Designing a minibinder against a helical face of a DUF2383 protein

The chemical problem at this site was that greasy and charged side chains shared the same helices. A binder had to cover aromatic and aliphatic surface while accommodating the acids, bases and polar groups beside it. The target was a DUF2383 domain-containing protein from the Parcubacteria group, possibly a single domain of it.

Target sequence: MSDFNREESDGASKKVGDKTPVSFEESKEIIEMERKYGSFEERYKKLAFKQRDPKGREALKIQATGLIHDIEEFEEQIGNLYAKIIGRSRDIDKQFNKAMEEGGFEDAEKKYGTASARDVDRSIKLLELQEKTAELKNQATSLFE

Starting minibinder: MEEEEEGRDGERREYLARRIERKILEFVAFIIFYANRGYFSSSSSSSEEYEAFLAALSDILERIIFLISLLV

In silico complex, binder last:
């Protein structure tokens, strides 16, 4: 019961369908990464607009190199989160198997049934983010030509 | 034996089919994600990473096969 106008973290509608390790924290993490991608996109657009002015060329190079470096760090963050989500999905599968052996399908489904679906959705979102980020890096690299 | 089971066998099998489908999507996404990182073409700069990738790939495939076996 969290109607005290706290941010919608954990209180707004906690349908406890995911009491396994898959949590709101990783959904928030993906949302934050999507926002960070958007900020790189804005930085690229500003640099692409400035490219038309030959007098700022050396400053453009420095700023574009910094953007590419930051994007490469971001690519690593995407990979780290992806590996974490896959690792948890594999752990959930193992726990499901144990619950199946000990208590049968219904027990396993109650304990772990929803978590795997959310990890799949998150995996797809991270794949999309990876592809968008790689394309943005290519575009930023092309500013030097 | 078998088919006079009240409708929950059908619900269980349908639910399992959806879980299998989702695991296949995870498997495909996993392959594409690491293909985009060059794991298949540039290879070898880190055989430990490649071995970890293959282990994860094998685990995910094994889970798909396990879930399919529950339908049989």
């Amino acid at each position: 019961m969290s109607d005290f106008n706290r941010e919608e973290s954990d209180g707004a509608s906690k349908k406890v369908g995911d009491k396994t390790p898959v949590s709101f924290e990783e959904s928030k993490e993906i949302i934050e990464m999507e926002r960070k991608y958007g900020s790189f996109e804005e930085r690229y657009k500003k640099l692409a607009f400035k490219q038309r002015d030959p007098k700022g060329r050396e400053a453009l190079k420095i700023q574009a190199t910094g953007l590419i470096h930051d994007i490469e760090e971001f690519e690593e963050q995407i990979g780290n989160l992806y590996a974490k989500i896959i690792g948890r999905s594999r752990d959930i599968d193992k726990q499901f198997n144990k619950a199946m052996e000990e208590g049968g399908f219904e027990d396993a489904e109650k304990k772990y049934g929803t978590a795997s679906a959310r990890d799949v959705d998150r995996s797809i979102k991270l794949l999309e983010l990876q592809e968008k980020t790689a394309e943005l890096k290519n575009q930023a690299t092309s500013l030097f030509e | 034996m078998e088919e006079e089971e009240e409708g929950r066998d059908g619900e269980r099998r349908e639910y399992l089919a959806r879980r299998i489908e989702r695991k296949i999507l995870e498997f495909v996404a996993f392959i594409i994600f690491y293909a985009n990182r060059g794991y298949f073409s540039s290879s070898s700069s880190s055989s430990e990473e490649y071995e970890a990738f293959l282990a994860a790939l094998s685990d995910i495939l094994e889970r798909i096969i396990f879930l399919i076996s529950l339908l049989v």

The structures and all effects on binding came from computational prediction, so they are presumably reasonable guesses, and none was measured. Every mutation was in the 72-residue binder, and every residue below numbered 76 or higher belongs to the target. Each round was built on and compared with the current lead, initially the starting design.

1. Phe66→Asn changed a helix 3 residue that lay against the target's Asn97. Here's what it did in the prediction: it lowered affinity, and the mutation was dropped. Asn66 found no lasting partner, probably because a short polar amide could not cover the surface that the ring had.

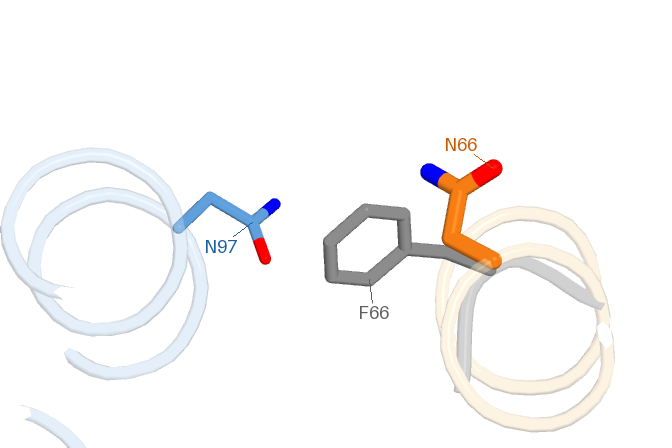
Phe66→Asn near target Asn97, with the old side chain in gray, the new one in orange and the target in blue. Dashes in these pictures mark polar contacts in a single prediction; the text counts only contacts that most of the models share.

2. Lys23→Leu and Arg63→Lys came together. Lys23, on helix 1, hydrogen-bonded to target Ser89 and formed a salt bridge with Asp93, which Arg63 touched from helix 3. The computed verdict was severely detrimental, and the current lead stayed. The variant could not be placed reliably on the target. Leucine can make neither of lysine's polar bonds, which made it the likelier culprit, but the two mutations were not separated.

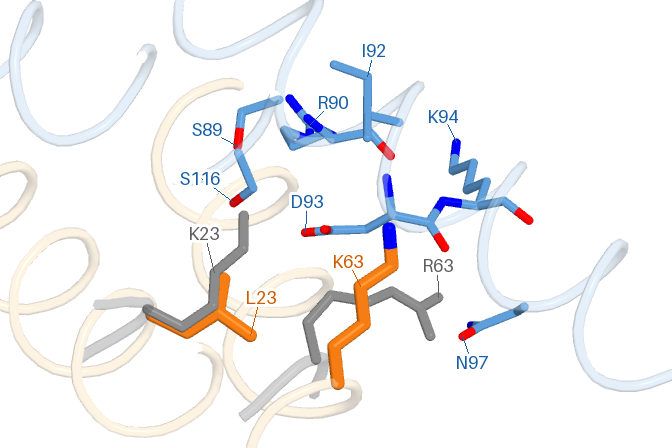
Lys23→Leu and Arg63→Lys laid onto the earlier design's pose, near target Ser89, Arg90, Asp93 and Asn97.

3. Phe33→Ser and Tyr34→Val replaced neighboring rings on helix 1. Phe33 nestled among target Ile78, Gly79, Tyr82, Leu127 and Gln130, with a backbone hydrogen bond to Gln130, while Tyr34 leaned on Tyr82. The variant was predicted to lose a great deal of affinity and was discarded. No dependable binding arrangement emerged. Removing both rings plausibly left this largely hydrophobic patch uncovered.

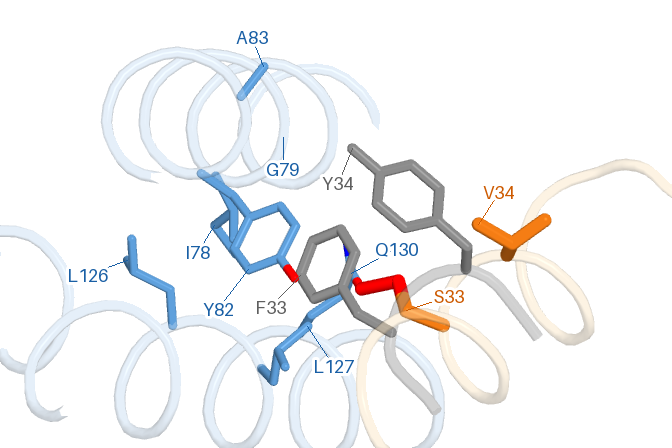
Phe33→Ser and Tyr34→Val near target Ile78, Gly79, Tyr82, Leu127 and Gln130.

4. Glu11→Arg reversed a charge early in helix 1, where the glutamate had no persistent target contact. Predicted binding improved, and this became the current lead. Arg11 had no steady partner either. Elsewhere, binder Arg19 gained a salt bridge to Asp93, Arg63 took over from Ala56 and Asp59 in packing against Arg90, and Tyr15 lost its hydrogen bond to Glu109. Those shifts gave no clear explanation, though a less acidic binder may have suited a surface bearing Glu106 and Glu109.

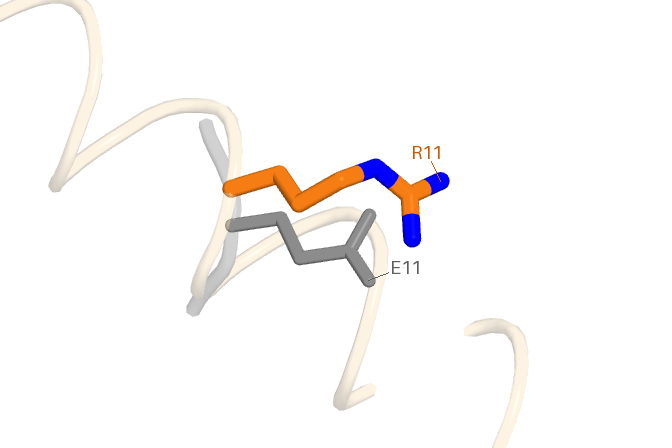
Glu11→Arg, with no target residue near enough to be drawn.

5. Leu16→Ile and Glu26→Gln were both on helix 1. Leu16 touched target Phe105. Glu26 lay against Ile86 and Val120 and hydrogen-bonded to Ser89, with its negative charge close to that of Asp93. The modelled effect was to raise affinity, and both were carried forward. Ile16 and Gln26 kept the same packing partners, and the Ser89 bond survived. Binder Phe30 settled onto Tyr82 and Ala56 and Asp59 returned to Arg90, while Arg19 left Asp93. Relief of repulsion by a neutral amide of similar shape was the likeliest reason, although Ile16 may have contributed.

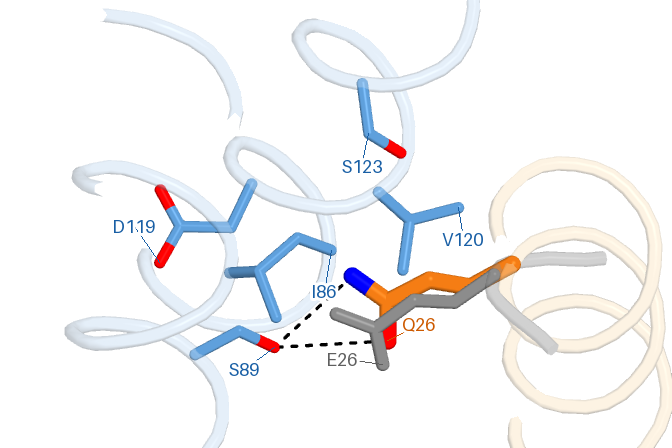
Glu26→Gln among target Ile86, Ser89, Val120 and Ser123.

6. Tyr34→His altered the helix 1 ring resting on target Tyr82. The prediction judged it inconsequential, so tyrosine stayed. His34 still met Tyr82, although binder Arg37 lost its salt bridge to Glu76. A smaller aromatic ring apparently served about as well here.

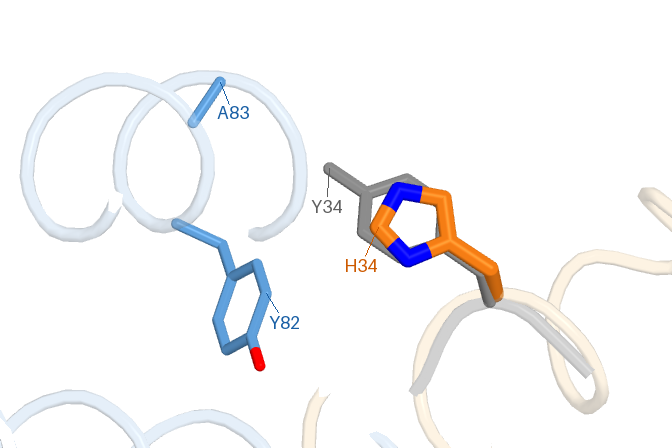
Tyr34→His beside target Tyr82 and Ala83.

7. Tyr15→Leu was paired with Tyr50→Ile. In the current lead, Tyr15 on helix 1 touched target Phe105 and Glu109 and was again hydrogen-bonded to the latter, while Tyr50 on helix 3 had no regular target contact. The variant was predicted to gain affinity and became the current lead. Leu15 kept only the packing against Glu109, Ile50 remained off the interface, and binder Arg19 lost a hydrogen bond to Ser116. The contacts did not explain the gain, and neither mutation could be credited alone.

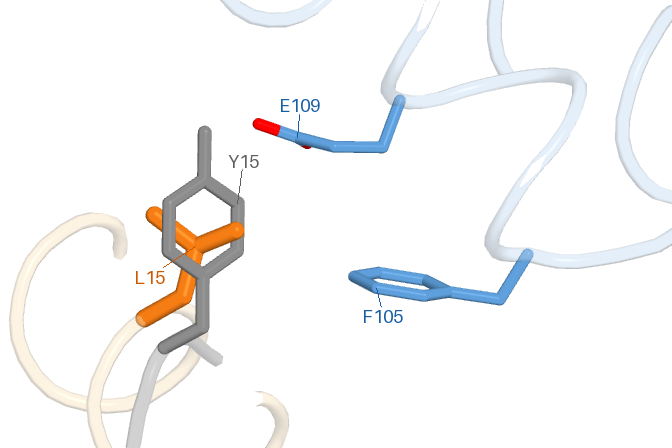
Tyr15→Leu beside target Phe105 and Glu109.

8. Ala29→Val enlarged a helix 1 residue that only grazed target Tyr82, Ile124 and Leu127. Computed binding worsened, and alanine was kept. Val29 pressed against Ser123 and Leu127, while farther away binder Leu15 moved from Glu109 to Phe105 and Phe66 left Phe96. The branched side chain may have nudged the binder out of position, and valine also favors a helix less than alanine does.

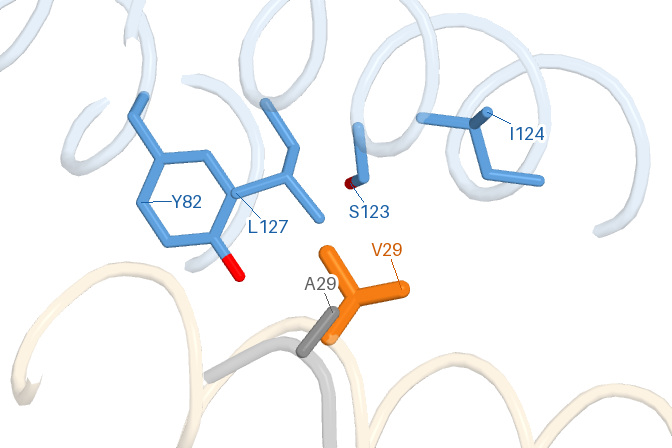
Ala29→Val among target Tyr82, Ser123, Ile124 and Leu127.

9. Ala56→Val changed a helix 3 residue lying against target Arg90. What it did to predicted affinity was lower it, so the current lead stood. Val56 still touched Arg90, and binder Lys23 picked up Val120. The contacts offered no clear cause, but crowding or valine's poorer helix propensity would both fit.

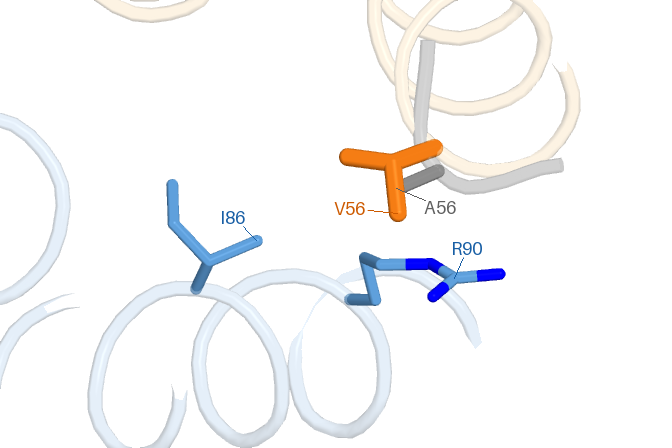
Ala56→Val near target Ile86 and Arg90.

10. Asn36→Ser was combined with Ala56→Val. Asn36, on helix 1, touched and hydrogen-bonded to target Gln130, and Ala56 lay against Arg90. The modelled verdict was detrimental, and neither was kept. Val56 stayed on Arg90, but Ser36 made no lasting contact, perhaps being too short. Binder Phe33 also lost its backbone bond to Gln130, and Tyr34 left Tyr82. Since Val56 had been unfavorable alone, the cost of serine remained uncertain.

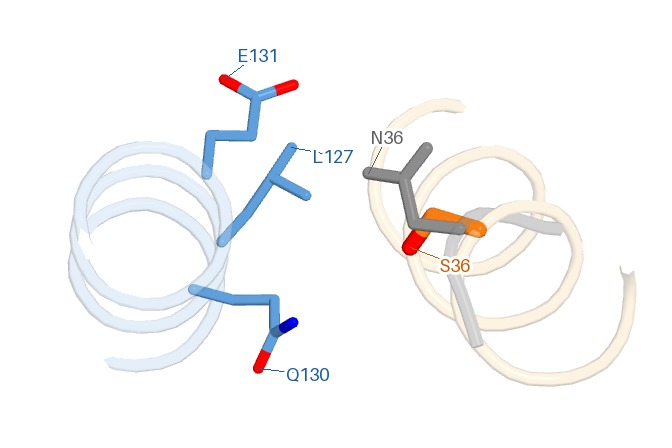
Asn36→Ser near target Leu127, Gln130 and Glu131.

11. Ala55→Ser and Ala56→Val changed adjacent helix 3 residues, the first just brushing target Arg90 and the second resting on it. The variant was expected to lose affinity and was set aside. Ser55 hydrogen-bonded to Arg90 and Val56 kept its contact. On binder helix 1, however, the backbone bonds of Phe30 to Tyr82 and Phe33 to Gln130 disappeared, as did the packing of Tyr34. The new hydrogen bond apparently could not offset the valine.

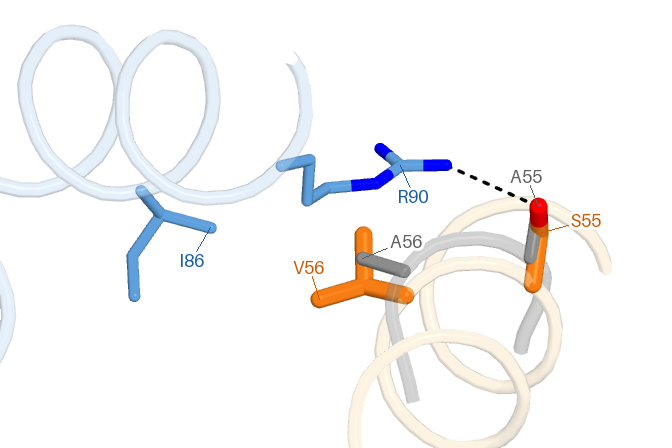
Ala55→Ser and Ala56→Val near target Ile86 and Arg90.

12. Phe66→Leu replaced the helix 3 ring, which by then touched target Phe96, Asn97 and Met100. Predicted binding held, and the current lead kept phenylalanine. Leu66 reached Asn97 and Met100 but not Phe96, and binder Arg12 gained a salt bridge to Glu106. Set beside the asparagine of round 1, this suggested that hydrophobic bulk mattered more here than aromaticity.

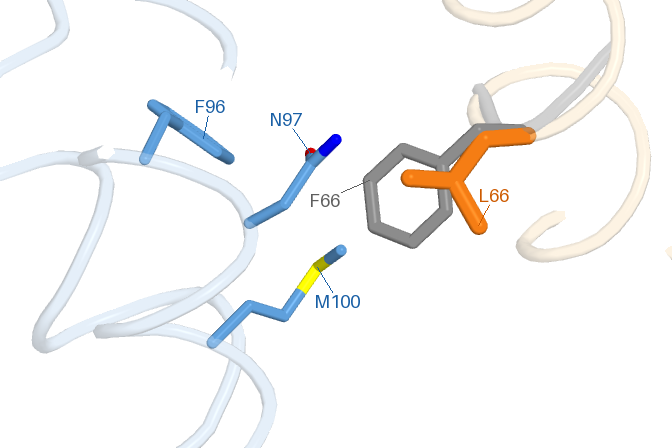
Phe66→Leu beside target Phe96, Asn97 and Met100.

13. Ala17→Arg and Ile32→Arg added positive charge to helix 1. Ala17 had no stable target contact, and Ile32 lay on target Leu127. In the model they left affinity about unchanged, and neither was adopted. Arg17 found no partner. Arg32 kept the Leu127 contact and formed a salt bridge with Glu131, to which binder Asn36 also hydrogen-bonded. The new pairing may only have repaid the cost of taking water away from the charges.

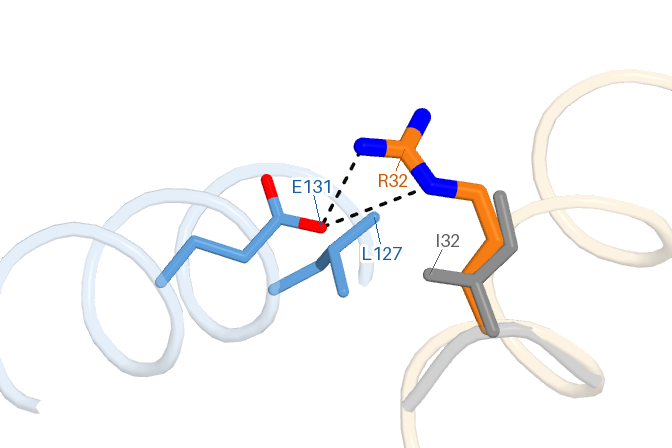
Ile32→Arg beside target Leu127 and Glu131.

14. Ala29→Val and Ala56→Val enlarged both the helix 1 alanine skimming target Tyr82, Ile124 and Leu127 and the helix 3 alanine against Arg90. The pair was computed to be detrimental and was dropped. Val29 met Ser123 and Leu127 and Val56 stayed on Arg90, but binder Arg22 lost its salt bridge to Asp121 and Gln26 its hydrogen bond to Ser123. Each valine had been unfavorable alone, and their bulk seemed to unsettle nearby polar contacts.

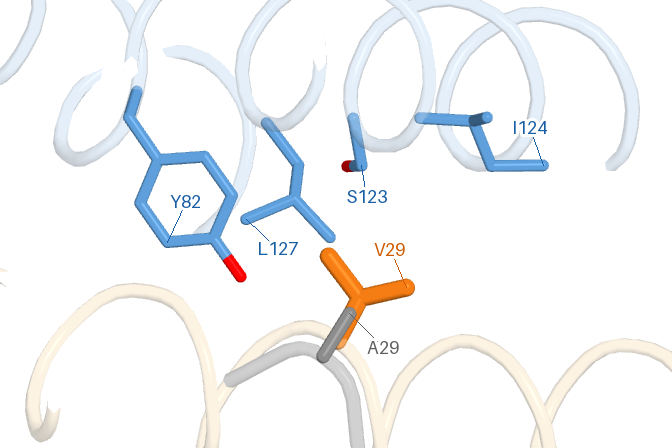
Ala29→Val in the paired variant, near target Tyr82, Ser123, Ile124 and Leu127.

15. Ile16→Val and Phe33→Asp sat far apart on helix 1. Ile16 touched target Phe105, and Phe33 occupied the patch formed by Ile78, Gly79, Tyr82, Leu127 and Gln130. The variant was predicted to lose affinity, leaving the current lead in place. Val16 still reached Phe105, but Asp33 retained only Leu127, and binder Lys23 lost its bonds to Ser89 and Asp93. A small charged group in a greasy patch was the probable cause, consistent with round 3, though it was not tested alone.

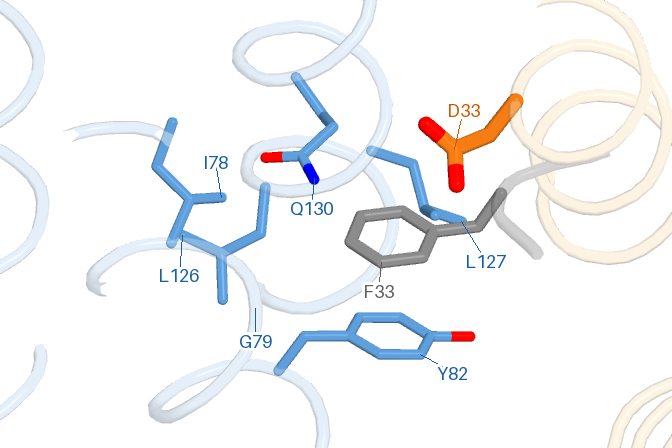
Phe33→Asp among target Ile78, Gly79, Tyr82, Leu127 and Gln130.

16. Gln26→Lys came with Ala56→Val. Gln26, on helix 1, lay against target Ile86 and Val120 and hydrogen-bonded to Ser89 and Ser123, while Ala56 touched Arg90. Modelled binding worsened sharply, and both were rejected. Val56 remained on Arg90. Lys26 kept Ser89 and Val120 and formed a salt bridge with Asp93, but gave up Ile86 and Ser123, and binder Lys23 lost its bond to Ser89. The drop exceeded that of Val56 alone, implicating Lys26, which perhaps competed with Lys23 for the same partners.

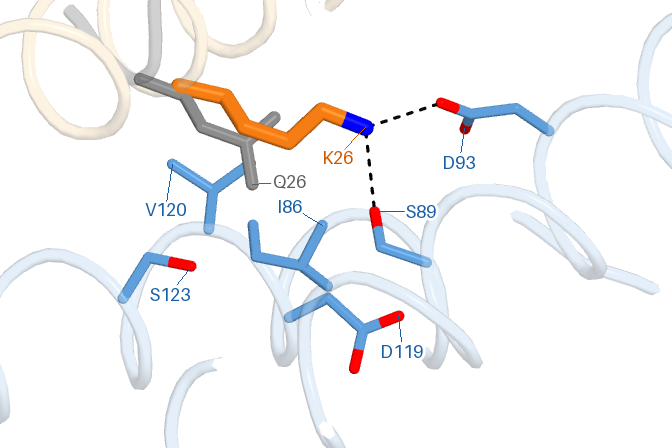
Gln26→Lys among target Ile86, Ser89, Asp93, Val120 and Ser123.

The best design overall was the one from round 7, carrying Glu11→Arg, Tyr15→Leu, Leu16→Ile, Glu26→Gln and Tyr50→Ile. It was predicted to bind far better than the start, with a confidently modelled interface.

Final sequence: MEEEEEGRDGRRRELIARRIERKILQFVAFIIFYANRGYFSSSSSSSEEIEAFLAALSDILERIIFLISLLV

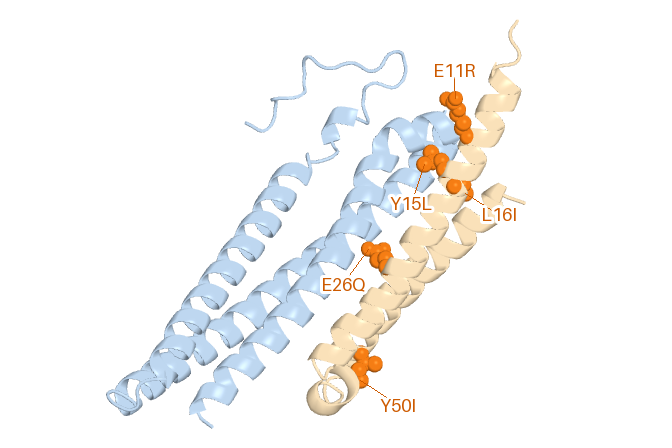
The whole final complex, with the target in pale blue, the binder in pale orange and side chains that differ from the start as orange spheres.

For this target, the predictions favored a binder whose helix 1 carried most of the interface. Its Phe30, Ile32 and Phe33 covered the hydrophobic surface around target Tyr82 and Leu127, with tyrosine or histidine at 34 and Asn36 bonding to Gln130. In the polar middle, they favored Lys23 paired with target Asp93 and neutral glutamine at 26, reaching Ser89 and Ser123. Binder Arg19 and Arg22 met Glu109 and Asp121, aliphatic residues at 15 and 16 lay against Glu109 and Phe105, and arginine was preferred to glutamate at 11 despite having no steady contact.

On helix 3, the favored design placed Ala56 and Asp59 against target Arg90, Arg63 against Asp93 and Leu70 against Met100, with either phenylalanine or leucine serving at 66. The predictions argued directly against valine at 29 or 56 and asparagine at 66. From paired mutations, and so less certainly, they also argued against a small polar residue at 33, leucine at 23 and either charge at 26. They favored preserving the existing fit over adding a salt bridge or hydrogen bond at its expense.